# Shaping a nanobody against an acyl carrier protein

A leucine projects from a helix of the Nonomuraea acyl carrier protein, amid a hydrophobic patch bordered by acidic residues. This protein is our target, and the binding loops of our starting nanobody gather around that leucine.

Target sequence: MREASASVRIELESLLGHEIASPSPDVRLFEDLALDSTSLLELLMNLEDNVGIEVDPDEISAEVFATIGSLTDYVEKCLARKTA

Starting nanobody: EVQLAESGGGLVEPGGSLRLSCAASGRTSRIIIMGWGRQAPGKQRELVATIWRRGITEYVDSVKGRFTISRDNAKNTVYLQMNSLKPEDTAVYYCNAQGYSSSHTLFNSWGQGTQVTVSS

Backbone model:
């Protein structure tokens, strides 16, 4: 739970090249952080590499990429799937 | 390796329509984004439309409202419906596939291209 939030923030800040000043679950990935599809693809790869989850491309929807919170929820789902 | 095979290009009058298709084969399980780029004479190739497996799409402003990208995940095929075509849409259109390999390396593959010519 808490691990997913920290991991998502770490990988987002690495991708952006700077810290997120007010990191909350409501921060929007496209609108507030100005990310694009190529950046989000790299983010997913980095989450697989560094957090050890397995992303299912068929699960990646607009809802997953809406906010830091929704992405964190998806990462938690992937982590739970690993340990099950 | 991913192999991309485009079709559907041709000559069309201004205001006309064309539908491009591209089938992917090979190691398609890691393809996450498919798309279309174009290269006009004397210009660099650039993406004009992209689509994720679950339908997230992006378009460049010059084609918004005129072009529609779609994909059939079961067939690993992407389509570009081009309406209200203009002479400035004349270019070689390339199919694009993006993802990351089992070695965790980003890949960005392009097809051989299909010519679209919009001329009266």
């Amino acid at each position: 739970m808490r691990e997913a939030s920290a991991s998502v923030r770490i990988e987002l800040e690495s991708l952006l090249g700077h810290e997120i000043a007010s990191p909350s679950p409501d921060v929007r990935l496209f609108e507030d952080l100005a990310l694009d599809s190529t950046s989000l693809l790299e983010l997913l790869m980095n989450l697989e590499d560094n957090v050890g989850i397995e992303v299912d491309p068929d699960e990646i929807s607009a809802e997953v990429f809406a906010t830091i919170g929704s992405l964190t929820d998806y990462v938690e789902k992937c982590l739970a799937r690993k340990t099950a | 390796e991913v192999q991309l095979a485009e079709s559907g290009g041709g000559l069309v009058e201004p205001g006309g329509s064309l539908r491009l298709s591209c089938a992917a084969s090979g190691r398609t399980s890691r393809i996450i984004i498919m798309g279309w780029g174009r290269q006009a004479p004397g210009k660099q190739r650039e993406l004009v439309a992209t689509i994720w497996r679950r339908g997230i799409t992006e378009y460049v402003d010059s084609v918004k409202g005129r072009f529609t990208i779609s994909r059939d995940n079961a067939k690993n095929t992407v389509y570009l419906q081009m309406n209200s075509l203009k002479p400035e849409d004349t270019a070689v259109y390339y199919c694009n596939a993006q993802g990351y390999s089992s070695s965790h390396t980003l890949f960005n593959s392009w097809g051989q291209g299909t010519q679209v010519t919009v001329s009266s």

Numbering is sequential along each chain, not by an antibody scheme. All structures and binding effects here come from a computer model, not from measurement. Each candidate is built on, and compared with, the best design so far, called the reference. Substitutions are always in the binder.

## Candidate 1

Q: In CDR2, W52 lies against target L40, L41, L44, I60 and F65 and hydrogen-bonds to S37, while I56 covers target S61, A62 and F65. In CDR3, G99 grazes target L41, and Y100 meets target L41, M45 and E48. What does W52->F/I56->F/G99->S/Y100->L do?

A: The modelled interface deteriorates sharply, leaving no reliable pose. The side-chain hydrogen bonds of W52 and Y100 become impossible, but no single substitution can be blamed.

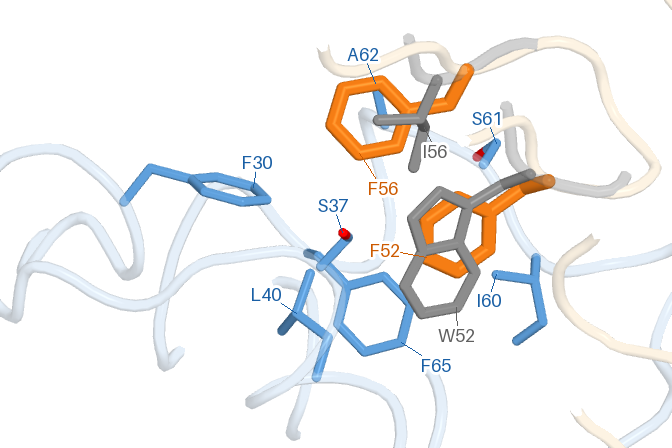
W52->F/I56->F, with old side chains in gray, new ones in orange, and target residues including S37, I60 and F65 in blue. These views use one predicted model apiece and draw its polar contacts as dashes; some don't hold up in repeat predictions, and the text doesn't count them.

## Candidate 2

Q: I56 rests on target S61, A62 and F65. What follows from I56->V, which removes one carbon?

A: A large predicted loss, and the binder's placement becomes uncertain. Valine may be too short to cover this patch.

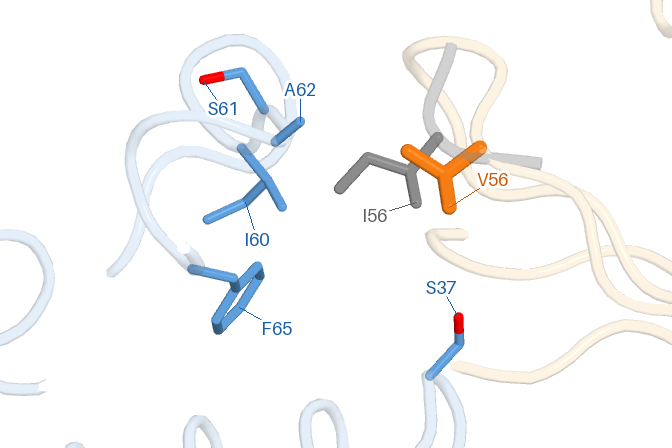
I56->V beside target S61, A62 and F65.

## Candidate 3

Q: H104 in CDR3 touches target M45 and hydrogen-bonds to D49. How does H104->L fare?

A: It is predicted to be strongly deleterious, with no dependable pose. Leucine could suit methionine, but it cannot hydrogen-bond, which probably matters at this acidic edge.

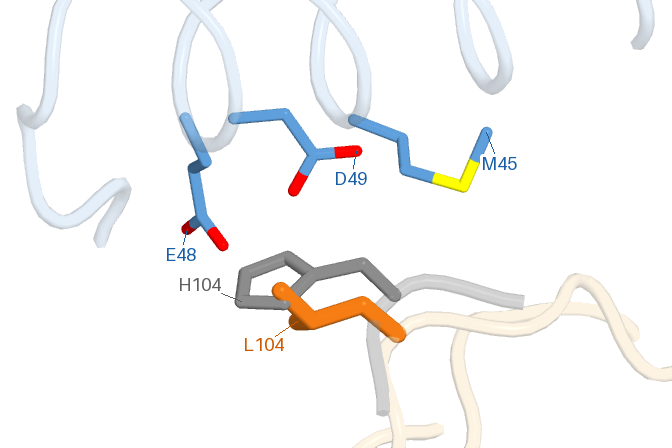
H104->L laid onto the reference pose, near target M45, E48 and D49.

## Candidate 4

Q: Within CDR3, G99 grazes target L41, S101 has no steady partner, T105 brushes target M45, and L106 lies on target L41, E42 and M45. What about G99->S/S101->G/T105->S/L106->I?

A: The predicted loss is large, and no clear binding mode emerges. Relocating a glycine might reshape the loop, though the four effects cannot be separated.

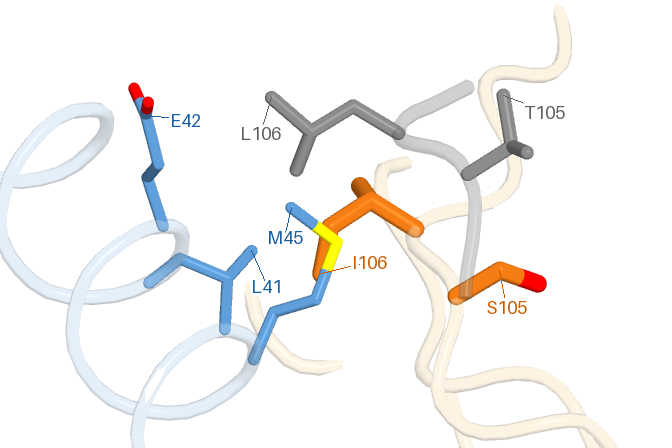
T105->S/L106->I with target L41, E42 and M45.

## Candidate 5

Q: In CDR2, R53 touches target P57 and forms a salt bridge with D58, whose backbone accepts a hydrogen bond from binder R54. Binder T50 and G99 skim target S37 and L41, respectively. What comes of T50->S/R53->L/R54->Q/G99->P?

A: The modelled interface deteriorates badly, and the pose is unresolved. Losing positive charge near an acidic surface is one possible cause; proline's constraint on CDR3 is another.

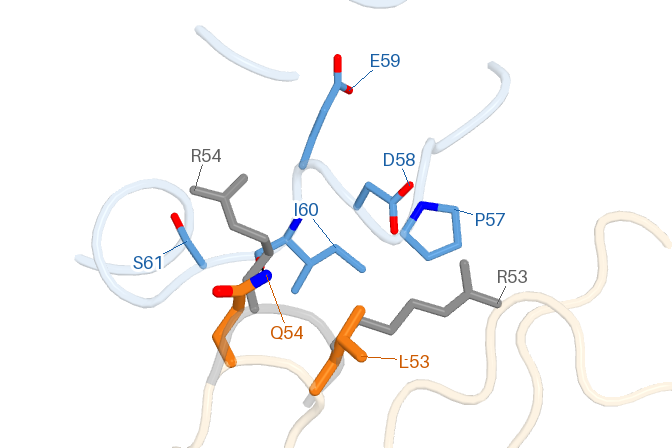
R53->L/R54->Q beside target P57 through S61.

## Candidate 6

Q: I32 in CDR1 contacts target L41 and P57. Binder T50 skims target S37, R53 pairs with target D58, and L106 covers target L41, E42 and M45. What should we expect from I32->T/T50->I/R53->I/L106->G?

A: A large predicted loss, without a trustworthy pose. Hydrophobic bulk and a salt bridge are removed together, and either could contribute.

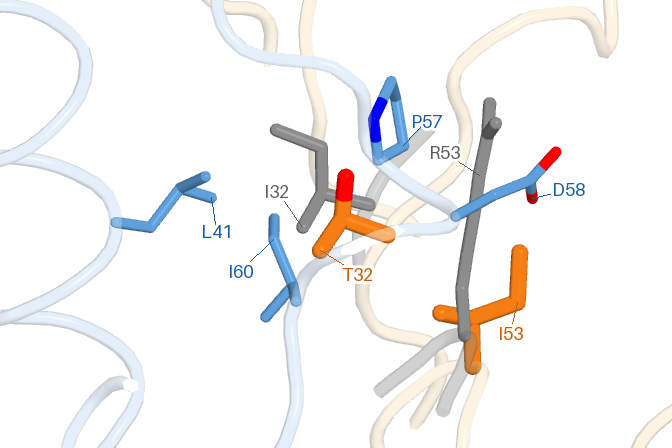
I32->T/R53->I with target L41, P57, D58 and I60.

## Candidate 7

Q: I33 in CDR1 sits against target S37 and L41, which binder T50 and G99 only brush. Y100 spans target L41, M45 and E48. How does the model respond to I33->V/T50->G/G99->Q/Y100->Q?

A: The set is predicted to be highly deleterious, and the binder finds no settled position. Smaller or more polar side chains may leave target L41 poorly covered.

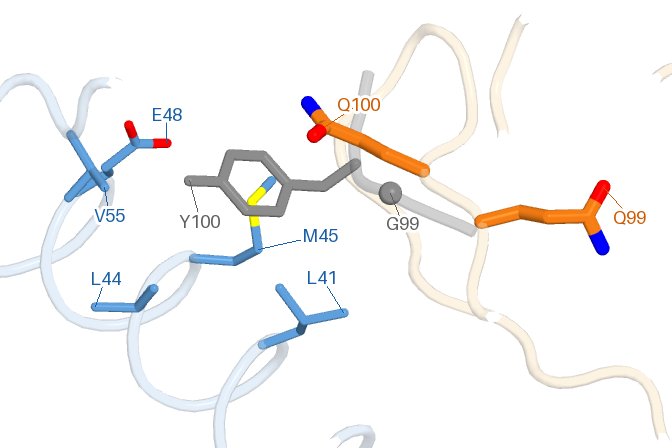
G99->Q/Y100->Q near target L41, M45 and E48.

## Candidate 8

Q: W52 hydrogen-bonds to target S37 and nestles among L40, L41, L44, I60 and F65. What is the effect of W52->S?

A: The modelled interface deteriorates severely, with no credible pose. Serine can still hydrogen-bond, but it has neither the reach nor the broad nonpolar face of tryptophan, which this patch probably needs.

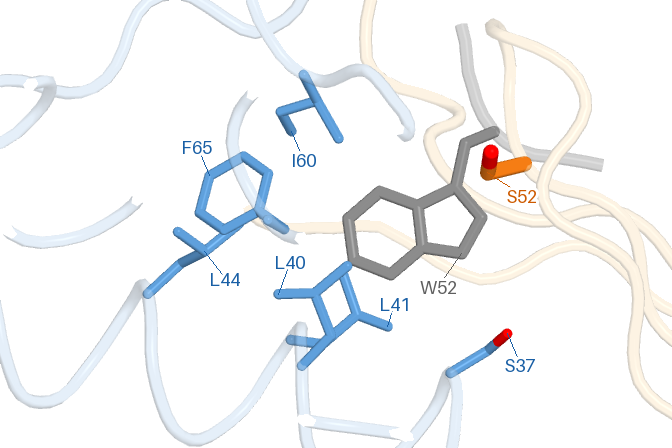
W52->S among target S37, L40, L41, L44, I60 and F65.

## Candidate 9

Q: R53 leans on target P57 and pairs with D58. What happens when R53->D reverses its charge?

A: A large loss is predicted, and the geometry is left in doubt. The likely reason is that attraction to target D58 becomes repulsion.

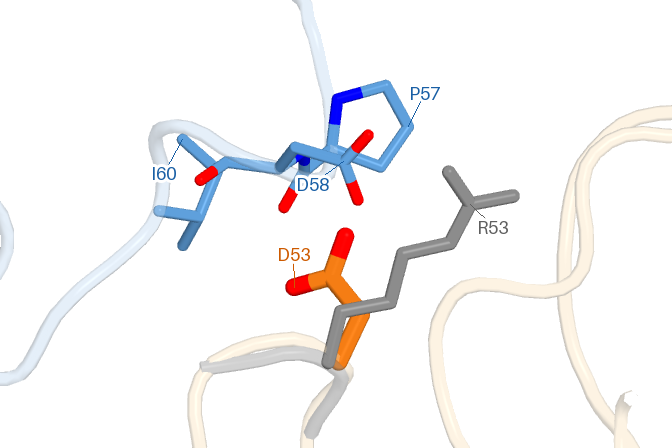
R53->D laid onto the reference pose, near target P57, D58 and I60.

## Candidate 10

Q: Binder E58, in CDR2, hydrogen-bonds to target S37. G99 grazes target L41, while Y100 and L106 both cover target L41 and M45. Where does E58->H/G99->M/Y100->M/L106->Y lead?

A: To a large predicted loss, with no pose firm enough to interpret. Altered hydrogen bonding and crowding in CDR3 are both plausible. The starting design is still the reference.

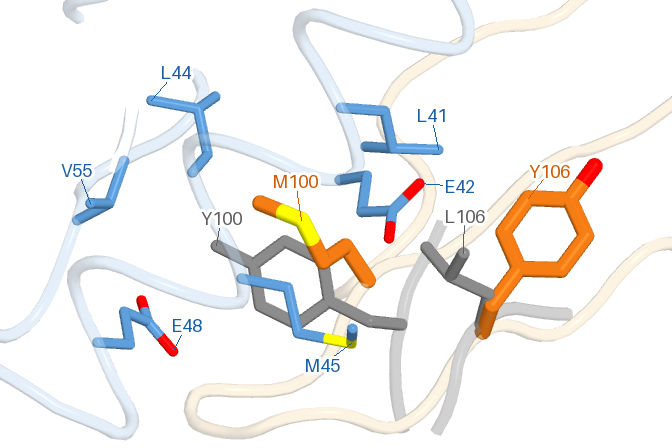
Y100->M/L106->Y laid onto the reference pose, near target L41, E42, M45 and E48.

## Candidate 11

Q: R54 contacts target D58 and I60 and hydrogen-bonds to the D58 backbone. How does R54->H compare?

A: It is predicted to be deleterious. Histidine keeps the backbone bond and touches target I60 and S61, but no longer packs against D58, and binder W52 loses contact with target L44. Looser packing around CDR2 may be responsible.

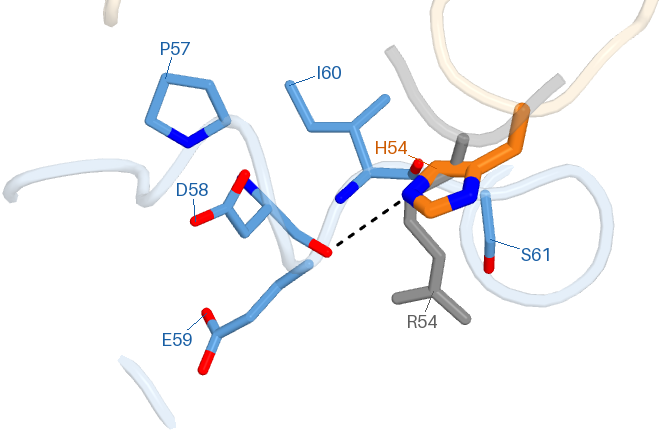
R54->H beside target D58, I60 and S61.

## Candidate 12

Q: T50 makes only glancing contact with target S37. What does T50->L bring?

A: The modelled interface improves, and this candidate becomes the reference. L50 still hardly reaches target S37, and binder E58 now sits near the like-charged target D36, so the contacts do not explain the gain. Leucine might support neighbouring binder side chains.

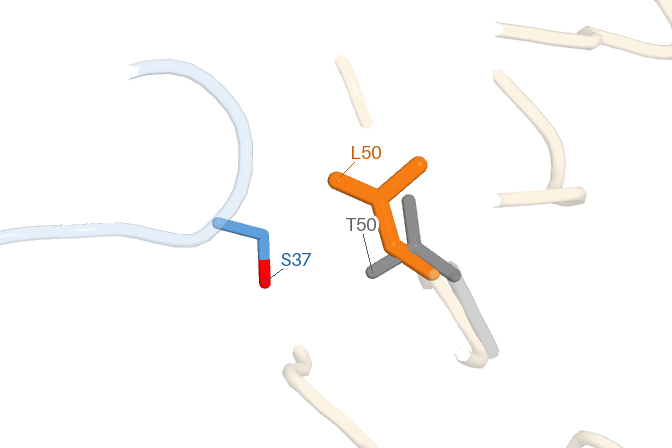
T50->L with target S37.

## Candidate 13

Q: I32 touches target L41 and P57. What happens with an aromatic ring there, in I32->Y?

A: It is predicted to be beneficial, and Y32 joins L50 in the reference. Tyrosine keeps those partners and adds target L44 and V55, while binder H104 gains a hydrogen bond to target E48. The ring probably covers the hydrophobic patch more fully.

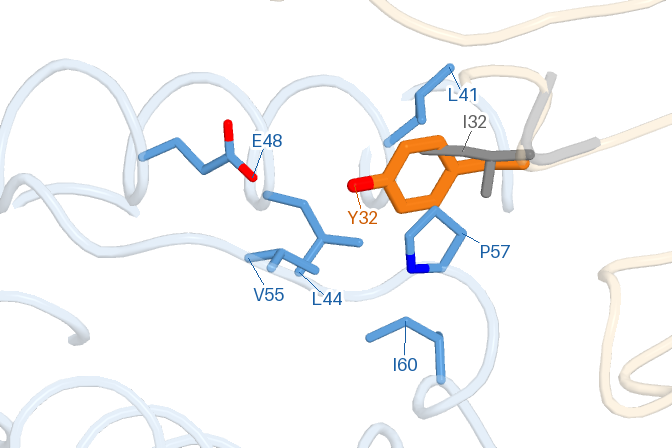
I32->Y among target L41, L44, V55 and P57.

## Candidate 14

Q: Y100 now lies along target L41, L44, M45 and E48, hydrogen-bonding to E48. What do we get from Y100->W?

A: It is predicted to be neutral, so the reference keeps tyrosine. Tryptophan preserves those contacts and reaches target V55, whose backbone gains a hydrogen bond from binder Y32. However, Y32 leaves target L44, and hydrogen bonds disappear from binder Q98 to target T38 and from binder H104 to target D49. These changes seem to cancel.

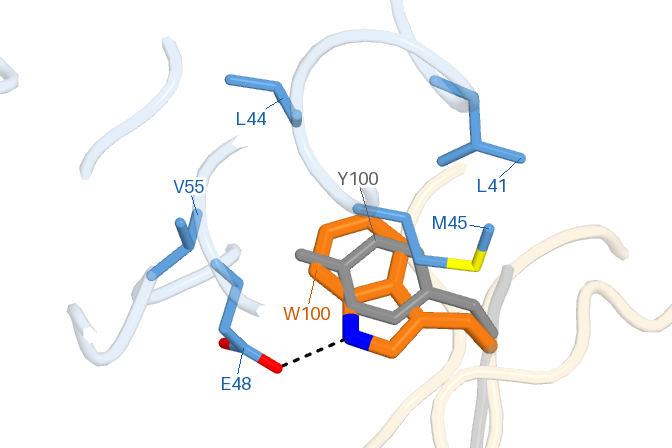
Y100->W with target L41, L44, M45, E48 and V55.

## Candidate 15

Q: Binder E58 sits close to the acidic target D36 and hydrogen-bonds to both the backbone and side chain of S37. How does E58->R turn out?

A: The modelled interface deteriorates greatly, and no convincing pose remains. Arginine looks complementary to target D36, but cannot accept hydrogen bonds as glutamate does. The fit to target S37 may matter more than the nearby charge.

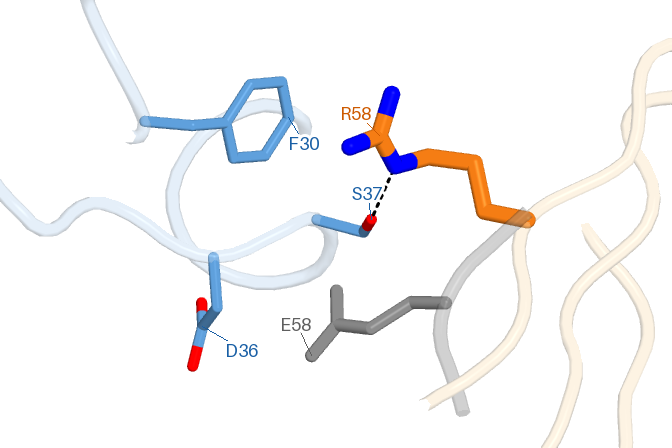
E58->R near target F30, D36 and S37.

## Candidate 16

Q: L106 rests on target L41, E42 and M45. What is the result of L106->P?

A: The modelled interface is about as good as before, and the reference stands. Proline retains only target M45, so either leucine's other contacts contribute little or a stiffer loop perhaps compensates.

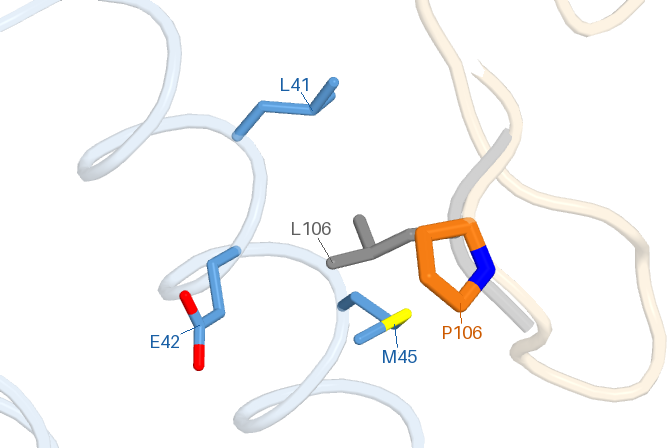
L106->P beside target L41, E42 and M45.

## Candidate 17

Q: L50 just brushes target S37. What does the larger side chain of L50->F do?

A: It gives a predicted loss, so leucine stays. Contact with target S37 remains marginal and offers no explanation. A rigid ring may fit less well among the binder's own residues.

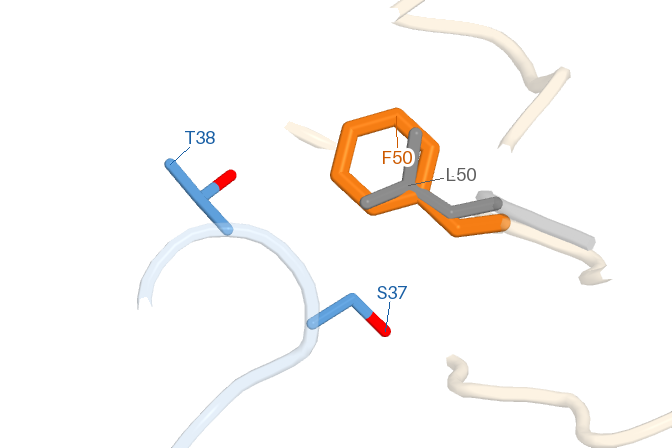
L50->F with target S37 and T38.

## Candidate 18

Q: I31 in CDR1 lightly touches target P57. What would you predict for I31->W?

A: The modelled interface deteriorates. Tryptophan finds no lasting partner on the target, so its bulk adds no packing there and might disturb the loop.

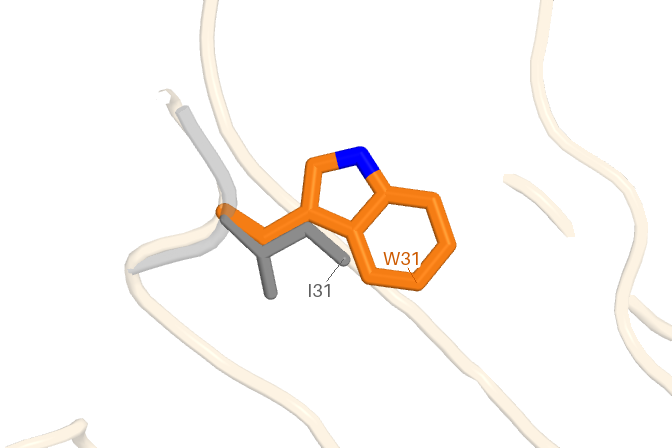
I31->W, with no target residue close enough to draw.

## Candidate 19

Q: R30 in CDR1 forms a salt bridge with target E48, and Y32 covers target L41, L44, V55 and P57. R54 meets target D58, I60 and S61, bonding to the D58 backbone, and Y100 lines target L41, L44, M45 and E48. How does R30->E/Y32->F/R54->L/Y100->W fare?

A: It yields a predicted gain and becomes the reference. E30 has no steady target contact, and F32 keeps target L41, V55 and P57. L54 gives up the hydrogen bond but lies along target D58 through S61, while W100 adds target V55 and still bonds to E48. Better packing may outweigh the lost polar contacts, but no single substitution earns the credit; Y100->W alone is predicted to be neutral.

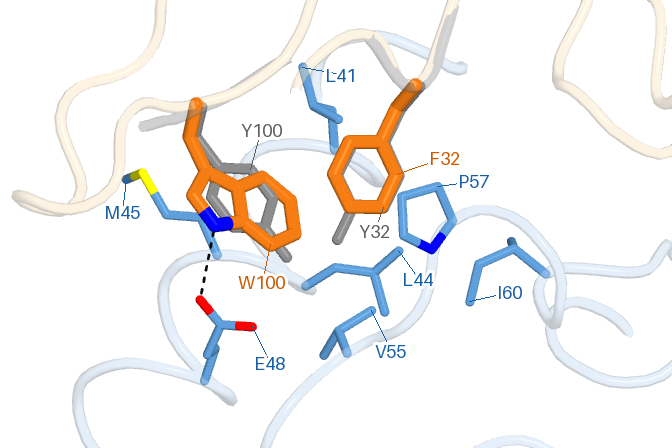
Y32->F/Y100->W among target L41, L44, M45, E48, V55 and P57.

## What this target wants

Candidate 19 is the best design overall. It carries R30->E/I32->F/T50->L/R54->L/Y100->W, with a confidently modelled interface and a large predicted gain over the start.

Final nanobody: EVQLAESGGGLVEPGGSLRLSCAASGRTSEIFIMGWGRQAPGKQRELVALIWRLGITEYVDSVKGRFTISRDNAKNTVYLQMNSLKPEDTAVYYCNAQGWSSSHTLFNSWGQGTQVTVSS

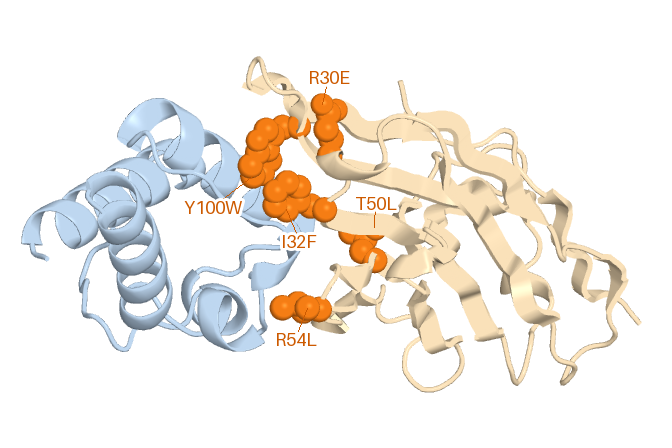
The final complex, with the target in pale blue, the binder in pale orange, and side chains that differ from the start as orange spheres.

The predictions favor aromatic cover over the hydrophobic patch around target L41: tryptophan at binder position 52, tyrosine or phenylalanine at 32, and tyrosine or tryptophan at 100. Binder I33 also lies against that leucine, and isoleucine is preferred to valine at 56, beside target F65. Leucine is favored at 50, although it scarcely meets the target.

Around the rim, they favor specific polar partners: binder R53 for target D58, binder E58 for target S37, and binder H104 beside target E48 and D49. Position 106 tolerates proline. The arginines at 30 and 54 can be replaced in the final combination, though histidine alone at 54 is a predicted loss.

They argue against shrinking binder W52 or I56, reversing the charge at 53 or 58, putting leucine at 104, and adding large rings at 31 or 50. Even on this acidic target, a positive charge is not automatically a predicted gain: each side chain has to suit its immediate partners.